# Design review: a minibinder against bacterial adenylate kinase

The starting design is a 67-residue minibinder that lays its second and third helices across a mostly helical face of bacterial adenylate kinase. All structures and binding outcomes here are computed predictions, and none has been measured.

Target sequence: MLYIISGASRSGKTIIAKKLSAQLGIPYLSLDWIMMGFTNGLPEFGVHDKLFPDEIAERLWNFIKAMLESMIYTDTDCVIEGEALLPELIIELLQKHPDNVKVCFLGYSEVEIDRKVNEIKKFSQLKSDWLTDKSDAYIEDHVKNMIAHSKLIKRSCTENQLKYIDTSSSFSDAIDVTMKYLSV

Starting design: MLFRSEESRREFEEEARRPGDDPAFQSLYQAYYRGLLANAEYLDRGGLDGAEVFREFRAAVERERRR

Folding the sequences together gives this model.
């Protein structure tokens, strides 16, 4: 069984993936690790971390699909998380392997910008990440883009009858909903 | 040509099957190998060896995993 958690950057995918991995006793993989593997190991493939998430997802899809099908063929249980997977792409895999894949998408399409900026700053101070040294203006623009990306994901999930889980109101509630949805 | 030499092929096989890797990482590295075979044209255009590409991919994965 493959358990896939995609969605907007900083929506809590990694936290949920680690929790699900521990609960089920199975490994997890981050799509960010794979994207950075291509960025550093095969830059000629044309995938790098400065592309928009939809560009990364489209360029990686043939690789990701082959990887996921290989895991399904070998009956590998795994939690997979990352933003480089679009709702319209995963539909092909779900239609072919409906009993082997569970997928949901996280976002924060209704969050107040200032609230999300403050959450990111607090998290960045506690754990070093790539936003640690960025200006407030940079972080605000990044948050605006991530909210817009969350809205596109929500729309695409609706159009493709996929599960979208919003973290805007309560991250704790979103974790519980996500865990119940994927572990059924 | 995915590997420049038989030595490079052996290096890849040793790195892809490291004892102590979780089964999901072994599956990832086997899927990555199949992905390299499907994209061998990109490696040939770049003059890159499959073992070198795999080593950099694995190193980047391990670095991000520890973050």

On binder helix 2, Leu28, Ala31 and Tyr32 cover a hydrophobic patch that includes the target's Ile34, Phe38, Phe63 and Met67, while binder Tyr42 reaches target Phe45. Helix 3 runs along the target's Leu42, Gly41 and Gly37, then gathers its own Val61, Glu64 and Arg65 around target Trp33. Each step edits the best binder so far, called the parent sequence, and is compared with it.

1. Phe57Leu, in helix 3, is expected to give a weaker binder. The phenylalanine lies against target Gly37, whereas the leucine variant cannot be placed reliably. Glycine leaves room on a helix surface, which a broad ring probably fills better.

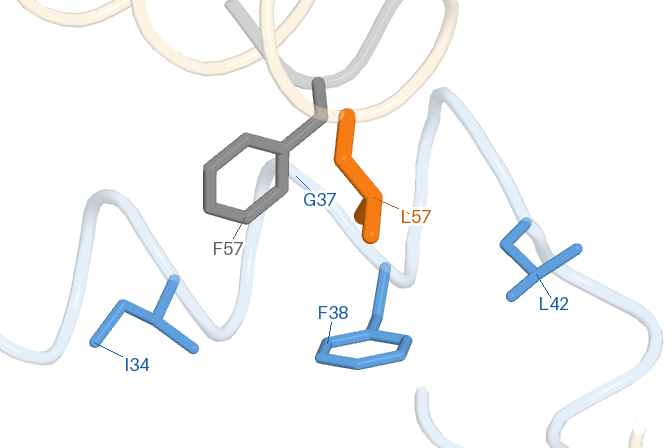
Phe57Leu near target Ile34, Gly37, Phe38 and Leu42, with the old side chain gray, the new one orange and target residues blue. Only one of the repeated predictions is pictured each time, with dashes for its possible hydrogen bonds; the description keeps to bonds found in a majority of the models.

2. With Asn39Tyr, in helix 2, the modelled interface deteriorates. The asparagine only grazes target Phe45, and with tyrosine the binder's position becomes uncertain. There may be too little room for a ring.

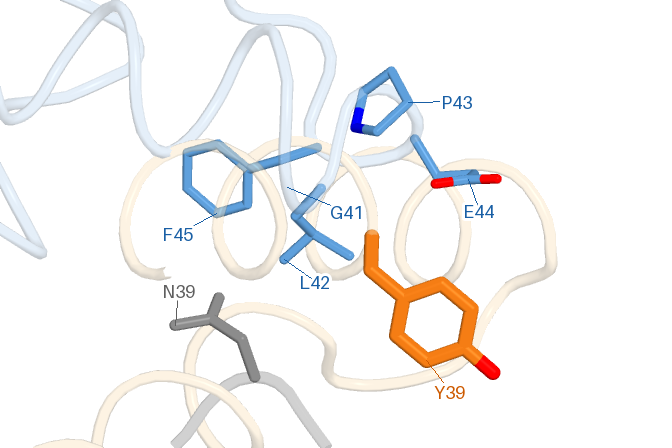
Asn39Tyr, overlaid on the parent's pose, beside target Gly41 through Phe45.

3. Glu64Arg, late in helix 3, weakens predicted binding. The glutamate touches target Trp33 and Met36 and has a backbone hydrogen bond to that tryptophan. The arginine variant finds no dependable placement, possibly because of its reversed charge or greater length.

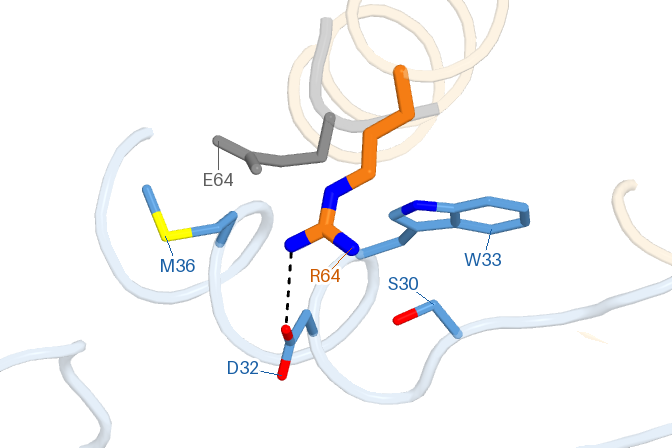
Glu64Arg with target Ser30, Asp32, Trp33 and Met36.

4. Tyr42Glu + Gly46Leu, at the end of helix 2, improves the modelled interface greatly, and both edits enter the parent sequence. Glu42 keeps the tyrosine's contact with target Phe45, and Leu46 reaches the same ring where glycine had no steady partner. The binder shifts: its Asn39 meets target Phe63, its Leu48 target Leu42, and its Val53 target Phe38. Meanwhile binder Phe25, Phe57 and Glu64 leave target Trp33, Gly37 and Met36, respectively. Added hydrophobic cover for target Phe45 is a plausible cause, but neither edit is tested alone.

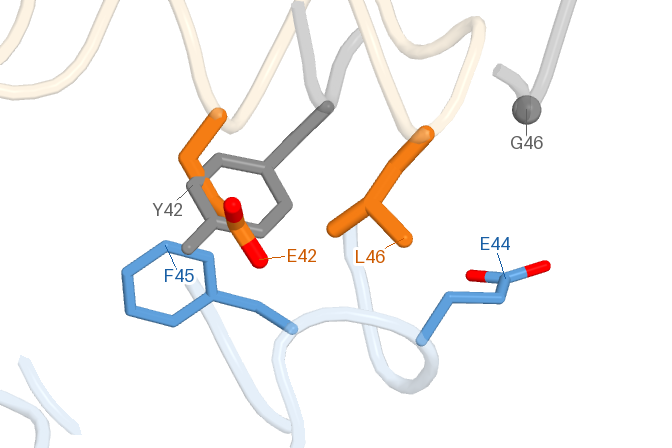
Tyr42Glu + Gly46Leu beside target Glu44 and Phe45.

5. The Asn39Leu variant is expected to be a much weaker binder. In the parent sequence this helix 2 asparagine rests against target Phe63, while leucine leaves the complex ill defined. Since tyrosine also fares poorly, the position seems to prefer a small polar side chain despite its aromatic surroundings.

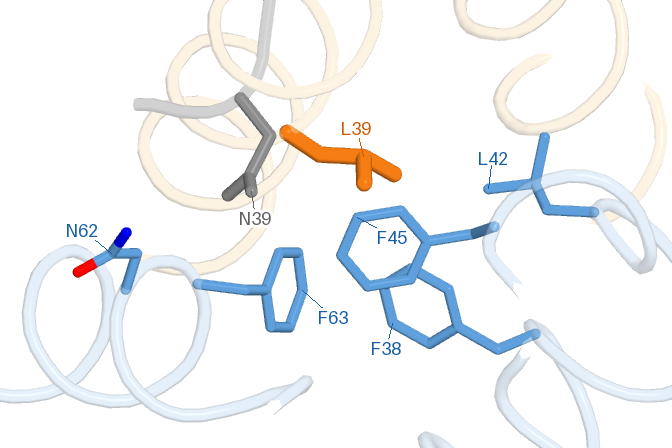
Asn39Leu among target Phe38, Leu42, Phe45, Asn62 and Phe63.

6. Ala31Ile, in helix 2, makes the modelled interface deteriorate sharply. The alanine's methyl group fits against target Met67 and Met71, and no reliable arrangement emerges with isoleucine. Its branched bulk probably holds the helix off the surface.

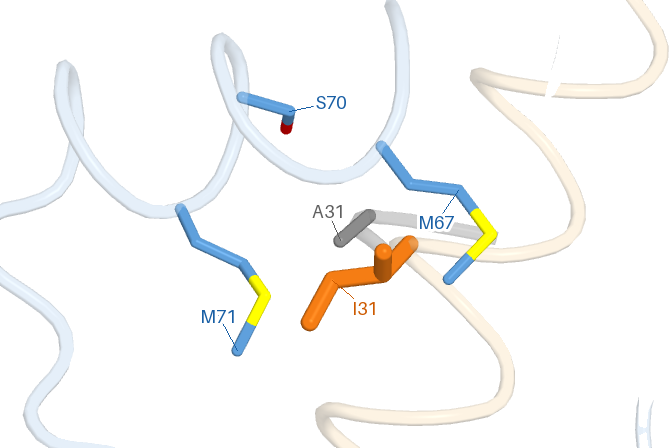
Ala31Ile facing target Met67, Ser70 and Met71.

7. Gly35Ile, one turn further along, is predicted to bind far more weakly. The glycine just brushes target Phe63, Ala66 and Met67, and the variant has no trustworthy docking position. The sparse contact may mark a close approach between helices, with no cavity to fill.

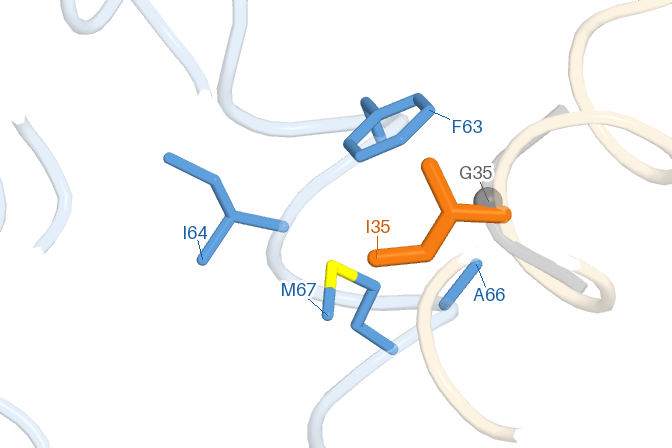
Gly35Ile, overlaid on the parent's pose, with target Phe63, Ile64, Ala66 and Met67.

8. After Val53Tyr, in helix 3, the design is expected to be a much weaker binder. Valine nestles against target Phe38 and Leu42, but the tyrosine variant cannot be positioned with confidence. A long ring with a polar tip is probably too much for this compact hydrophobic site.

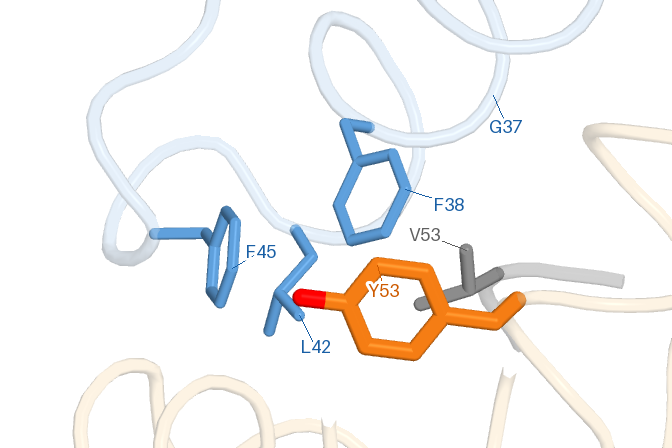
Val53Tyr, overlaid on the parent's pose, near target Gly37, Phe38, Leu42 and Phe45.

9. With Glu56Arg, in helix 3, the modelled interface improves, and the edit is carried forward. Glutamate lies against target Gly37 and Asn40. Arginine instead contacts target Gly41 and Leu42, hydrogen-bonds to that glycine's backbone and forms a salt bridge with target Glu44. Its reach and positive charge likely explain the gain. Elsewhere, binder Leu36 gains target Phe38, binder Phe57 regains target Gly37, and binder Asn39 trades target Phe63 for Phe45. Binder Ala24 and Tyr32 lose target Pro27 and Phe63, respectively.

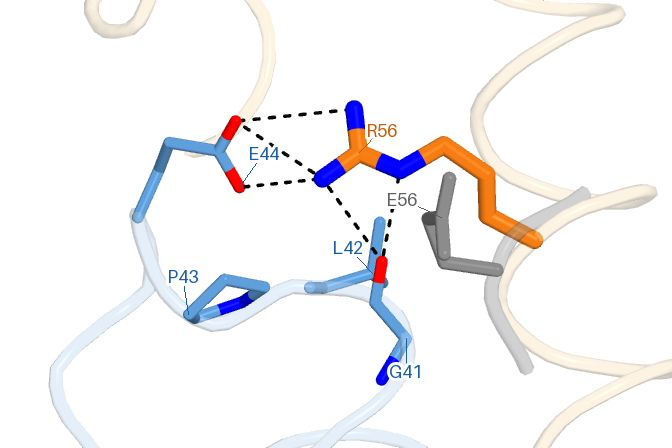
Glu56Arg, with the old binder overlaid on the new pose, beside target Gly41 through Glu44.

10. Glu64Leu is expected to make a far weaker binder. Leucine touches target Trp33 and Met36 just as glutamate does, although distant binder Leu46 loses target Phe45. The local contacts do not explain so large a drop.

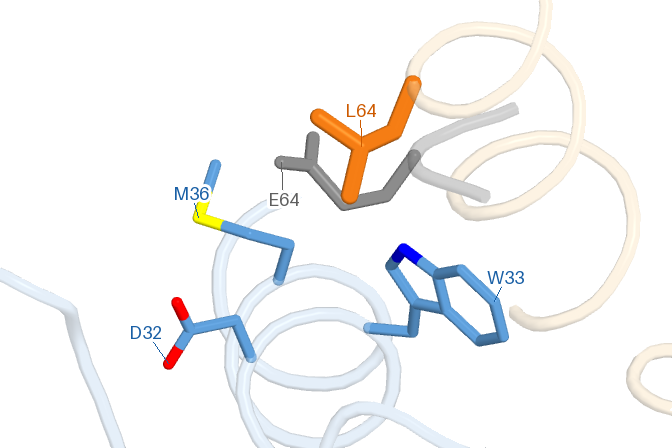
Glu64Leu with target Asp32, Trp33 and Met36.

11. Ala31Gly + Arg65Pro alters both contact helices, and the modelled interface deteriorates badly. In the parent sequence, Ala31 meets target Met67 and Met71 and Arg65 meets target Trp33; the variant's placement is unresolved. Glycine removes a packing methyl group, and both new residues tend to destabilize helices, so either edit or both could be responsible.

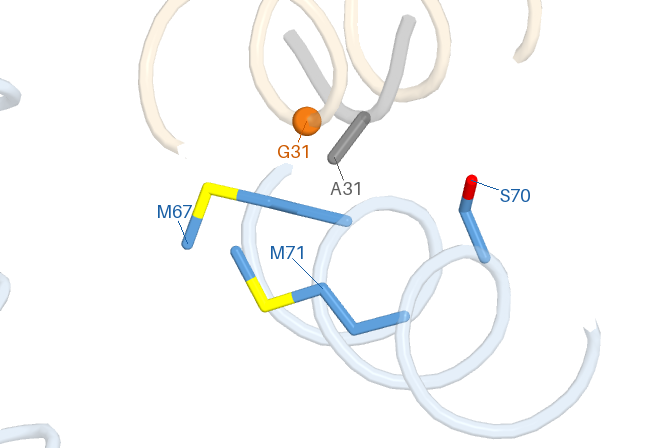
The Ala31Gly edit beside target Met67, Ser70 and Met71.

12. Arg65Ile, near the end of helix 3, leaves predicted binding about the same, so the parent sequence keeps arginine. Both side chains lean on target Trp33, suggesting that nonpolar contact matters more here than charge. Binder Tyr32 gains target Leu29, while binder Leu46 loses target Phe45.

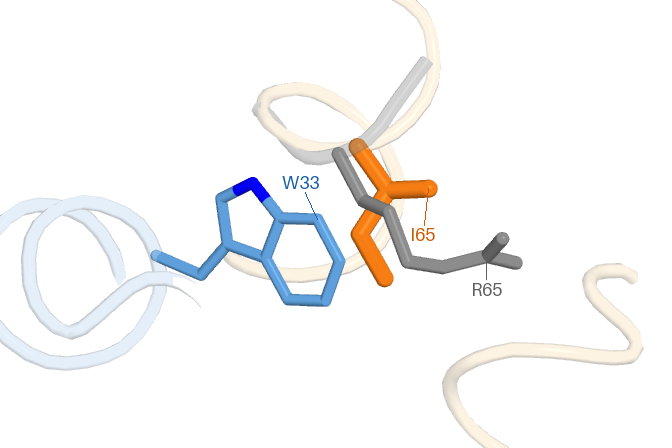
Arg65Ile against target Trp33.

13. Val61Lys, a turn earlier, is expected to be a much weaker binder. Lysine retains valine's contact with target Trp33, but binder Leu36, Ala60 and Arg65 part from target Phe38, Gly37 and Trp33, respectively. A new backbone hydrogen bond between binder Ala38 and target Asn62 does not compensate. The long, charged side chain may unsettle the packing around the tryptophan.

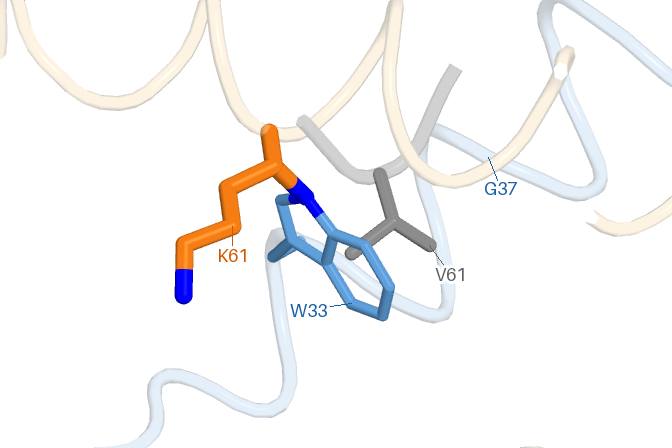
Val61Lys with target Trp33 and Gly37.

14. With Glu64Trp, the modelled interface deteriorates. Contacts with target Trp33 and Met36 persist, and binder Leu46 again loses target Phe45, though that loss carries no net penalty in step 12. Arginine, leucine and tryptophan all trail glutamate, suggesting a preference for an acidic side chain that the contacts leave unexplained.

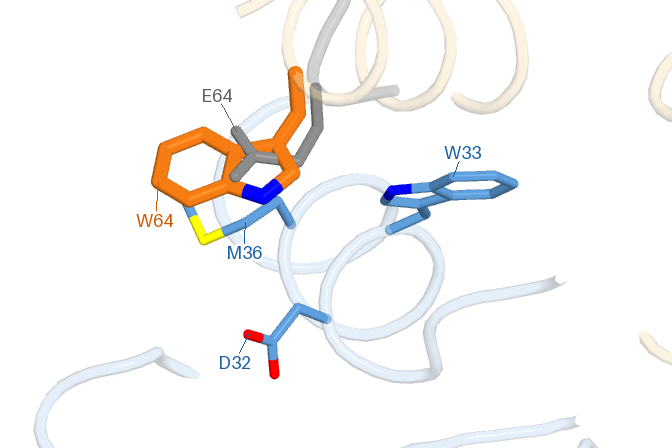
Glu64Trp with target Asp32, Trp33 and Met36.

15. Leu36Arg + Leu46Ile, both in helix 2, lowers predicted binding steeply. Binder Leu36 sits against target Phe38 and Phe63, and binder Leu46 against target Glu44 and Phe45, whereas the variant has no well-defined binding mode. Charge beside the aromatic patch could be costly, as could a β-branched residue at the helix end, and this step cannot separate the two.

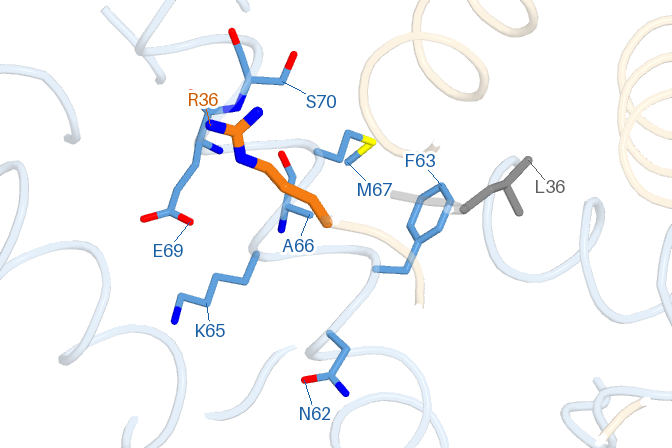
The Leu36Arg edit, overlaid on the parent's pose, near target residues including Phe63, Ala66 and Met67.

16. Leu28Lys + Gly35Gln, also in helix 2, is expected to yield a far weaker binder. Binder Leu28 contacts target Met71, and binder Gly35 skims target Phe63, Ala66 and Met67; the edited design cannot be docked convincingly. Lysine brings charge to a hydrophobic contact, and glutamine may crowd the site as isoleucine seems to, but their shares of the loss are unknown.

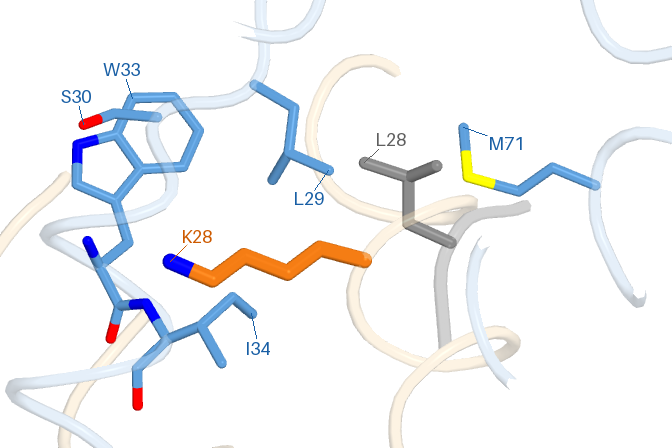
The Leu28Lys edit, overlaid on the parent's pose, near target Leu29, Ser30, Trp33, Ile34 and Met71.

17. Leu36Ile, in helix 2, improves the modelled interface and is kept. Leucine touches target Phe38 and Phe63, while isoleucine touches only the latter, and binder Arg56 loses target Leu42. Isoleucine's shape may suit the site better, but the contacts alone do not account for the gain.

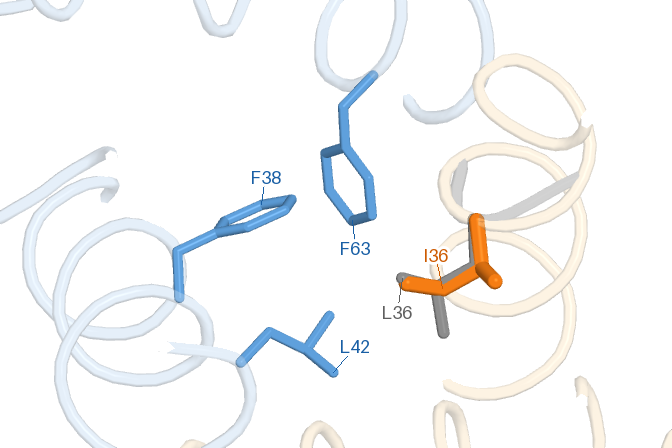
Leu36Ile beside target Phe38, Leu42 and Phe63.

The best design overall comes from step 17 and carries Leu36Ile + Tyr42Glu + Gly46Leu + Glu56Arg. It is expected to be a much stronger binder than the starting design, and its interface is predicted with confidence.

Final design: MLFRSEESRREFEEEARRPGDDPAFQSLYQAYYRGILANAEELDRLGLDGAEVFRRFRAAVERERRR

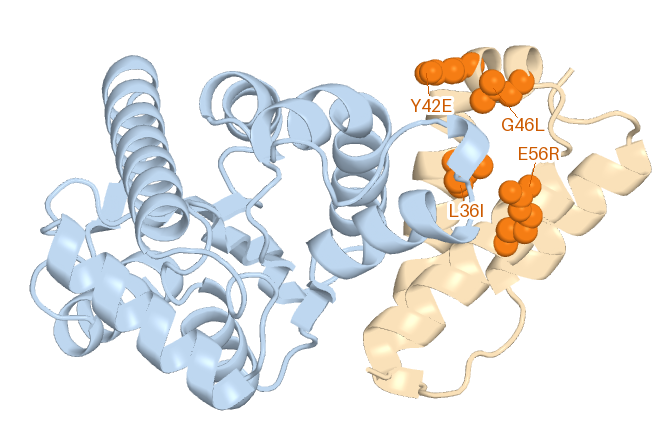
The whole final complex, with the target pale blue, the binder pale orange and side chains that differ from the start as orange spheres.

On binder helix 2, the predictions favor hydrophobic cover for the target's Phe63, Met67 and Met71, supplied by Leu28, Ala31, Tyr32 and Ile36. Small residues are preferred along this face: alanine at 31, glycine at 35 and polar asparagine at 39. At the helix end, binder Glu42 and Leu46 are favored as a pair against target Phe45.

On binder helix 3, they favor compact Val53 against target Leu42, aromatic Phe57 over target Gly37 and its hydrophobic neighbours, and positively charged Arg56 reaching target Glu44 and the backbone of target Gly41. Around target Trp33, the binder does best with nonpolar Val61 and acidic Glu64, while position 65 accepts arginine or isoleucine.

The predictions argue against added bulk at binder positions 31, 35, 39 and 53, leucine at 57, lysine at 61 and replacing Glu64. Positive charge at 28 or 36, glycine at 31, isoleucine at 46 and proline at 65 also merit caution, although that evidence comes only from paired edits.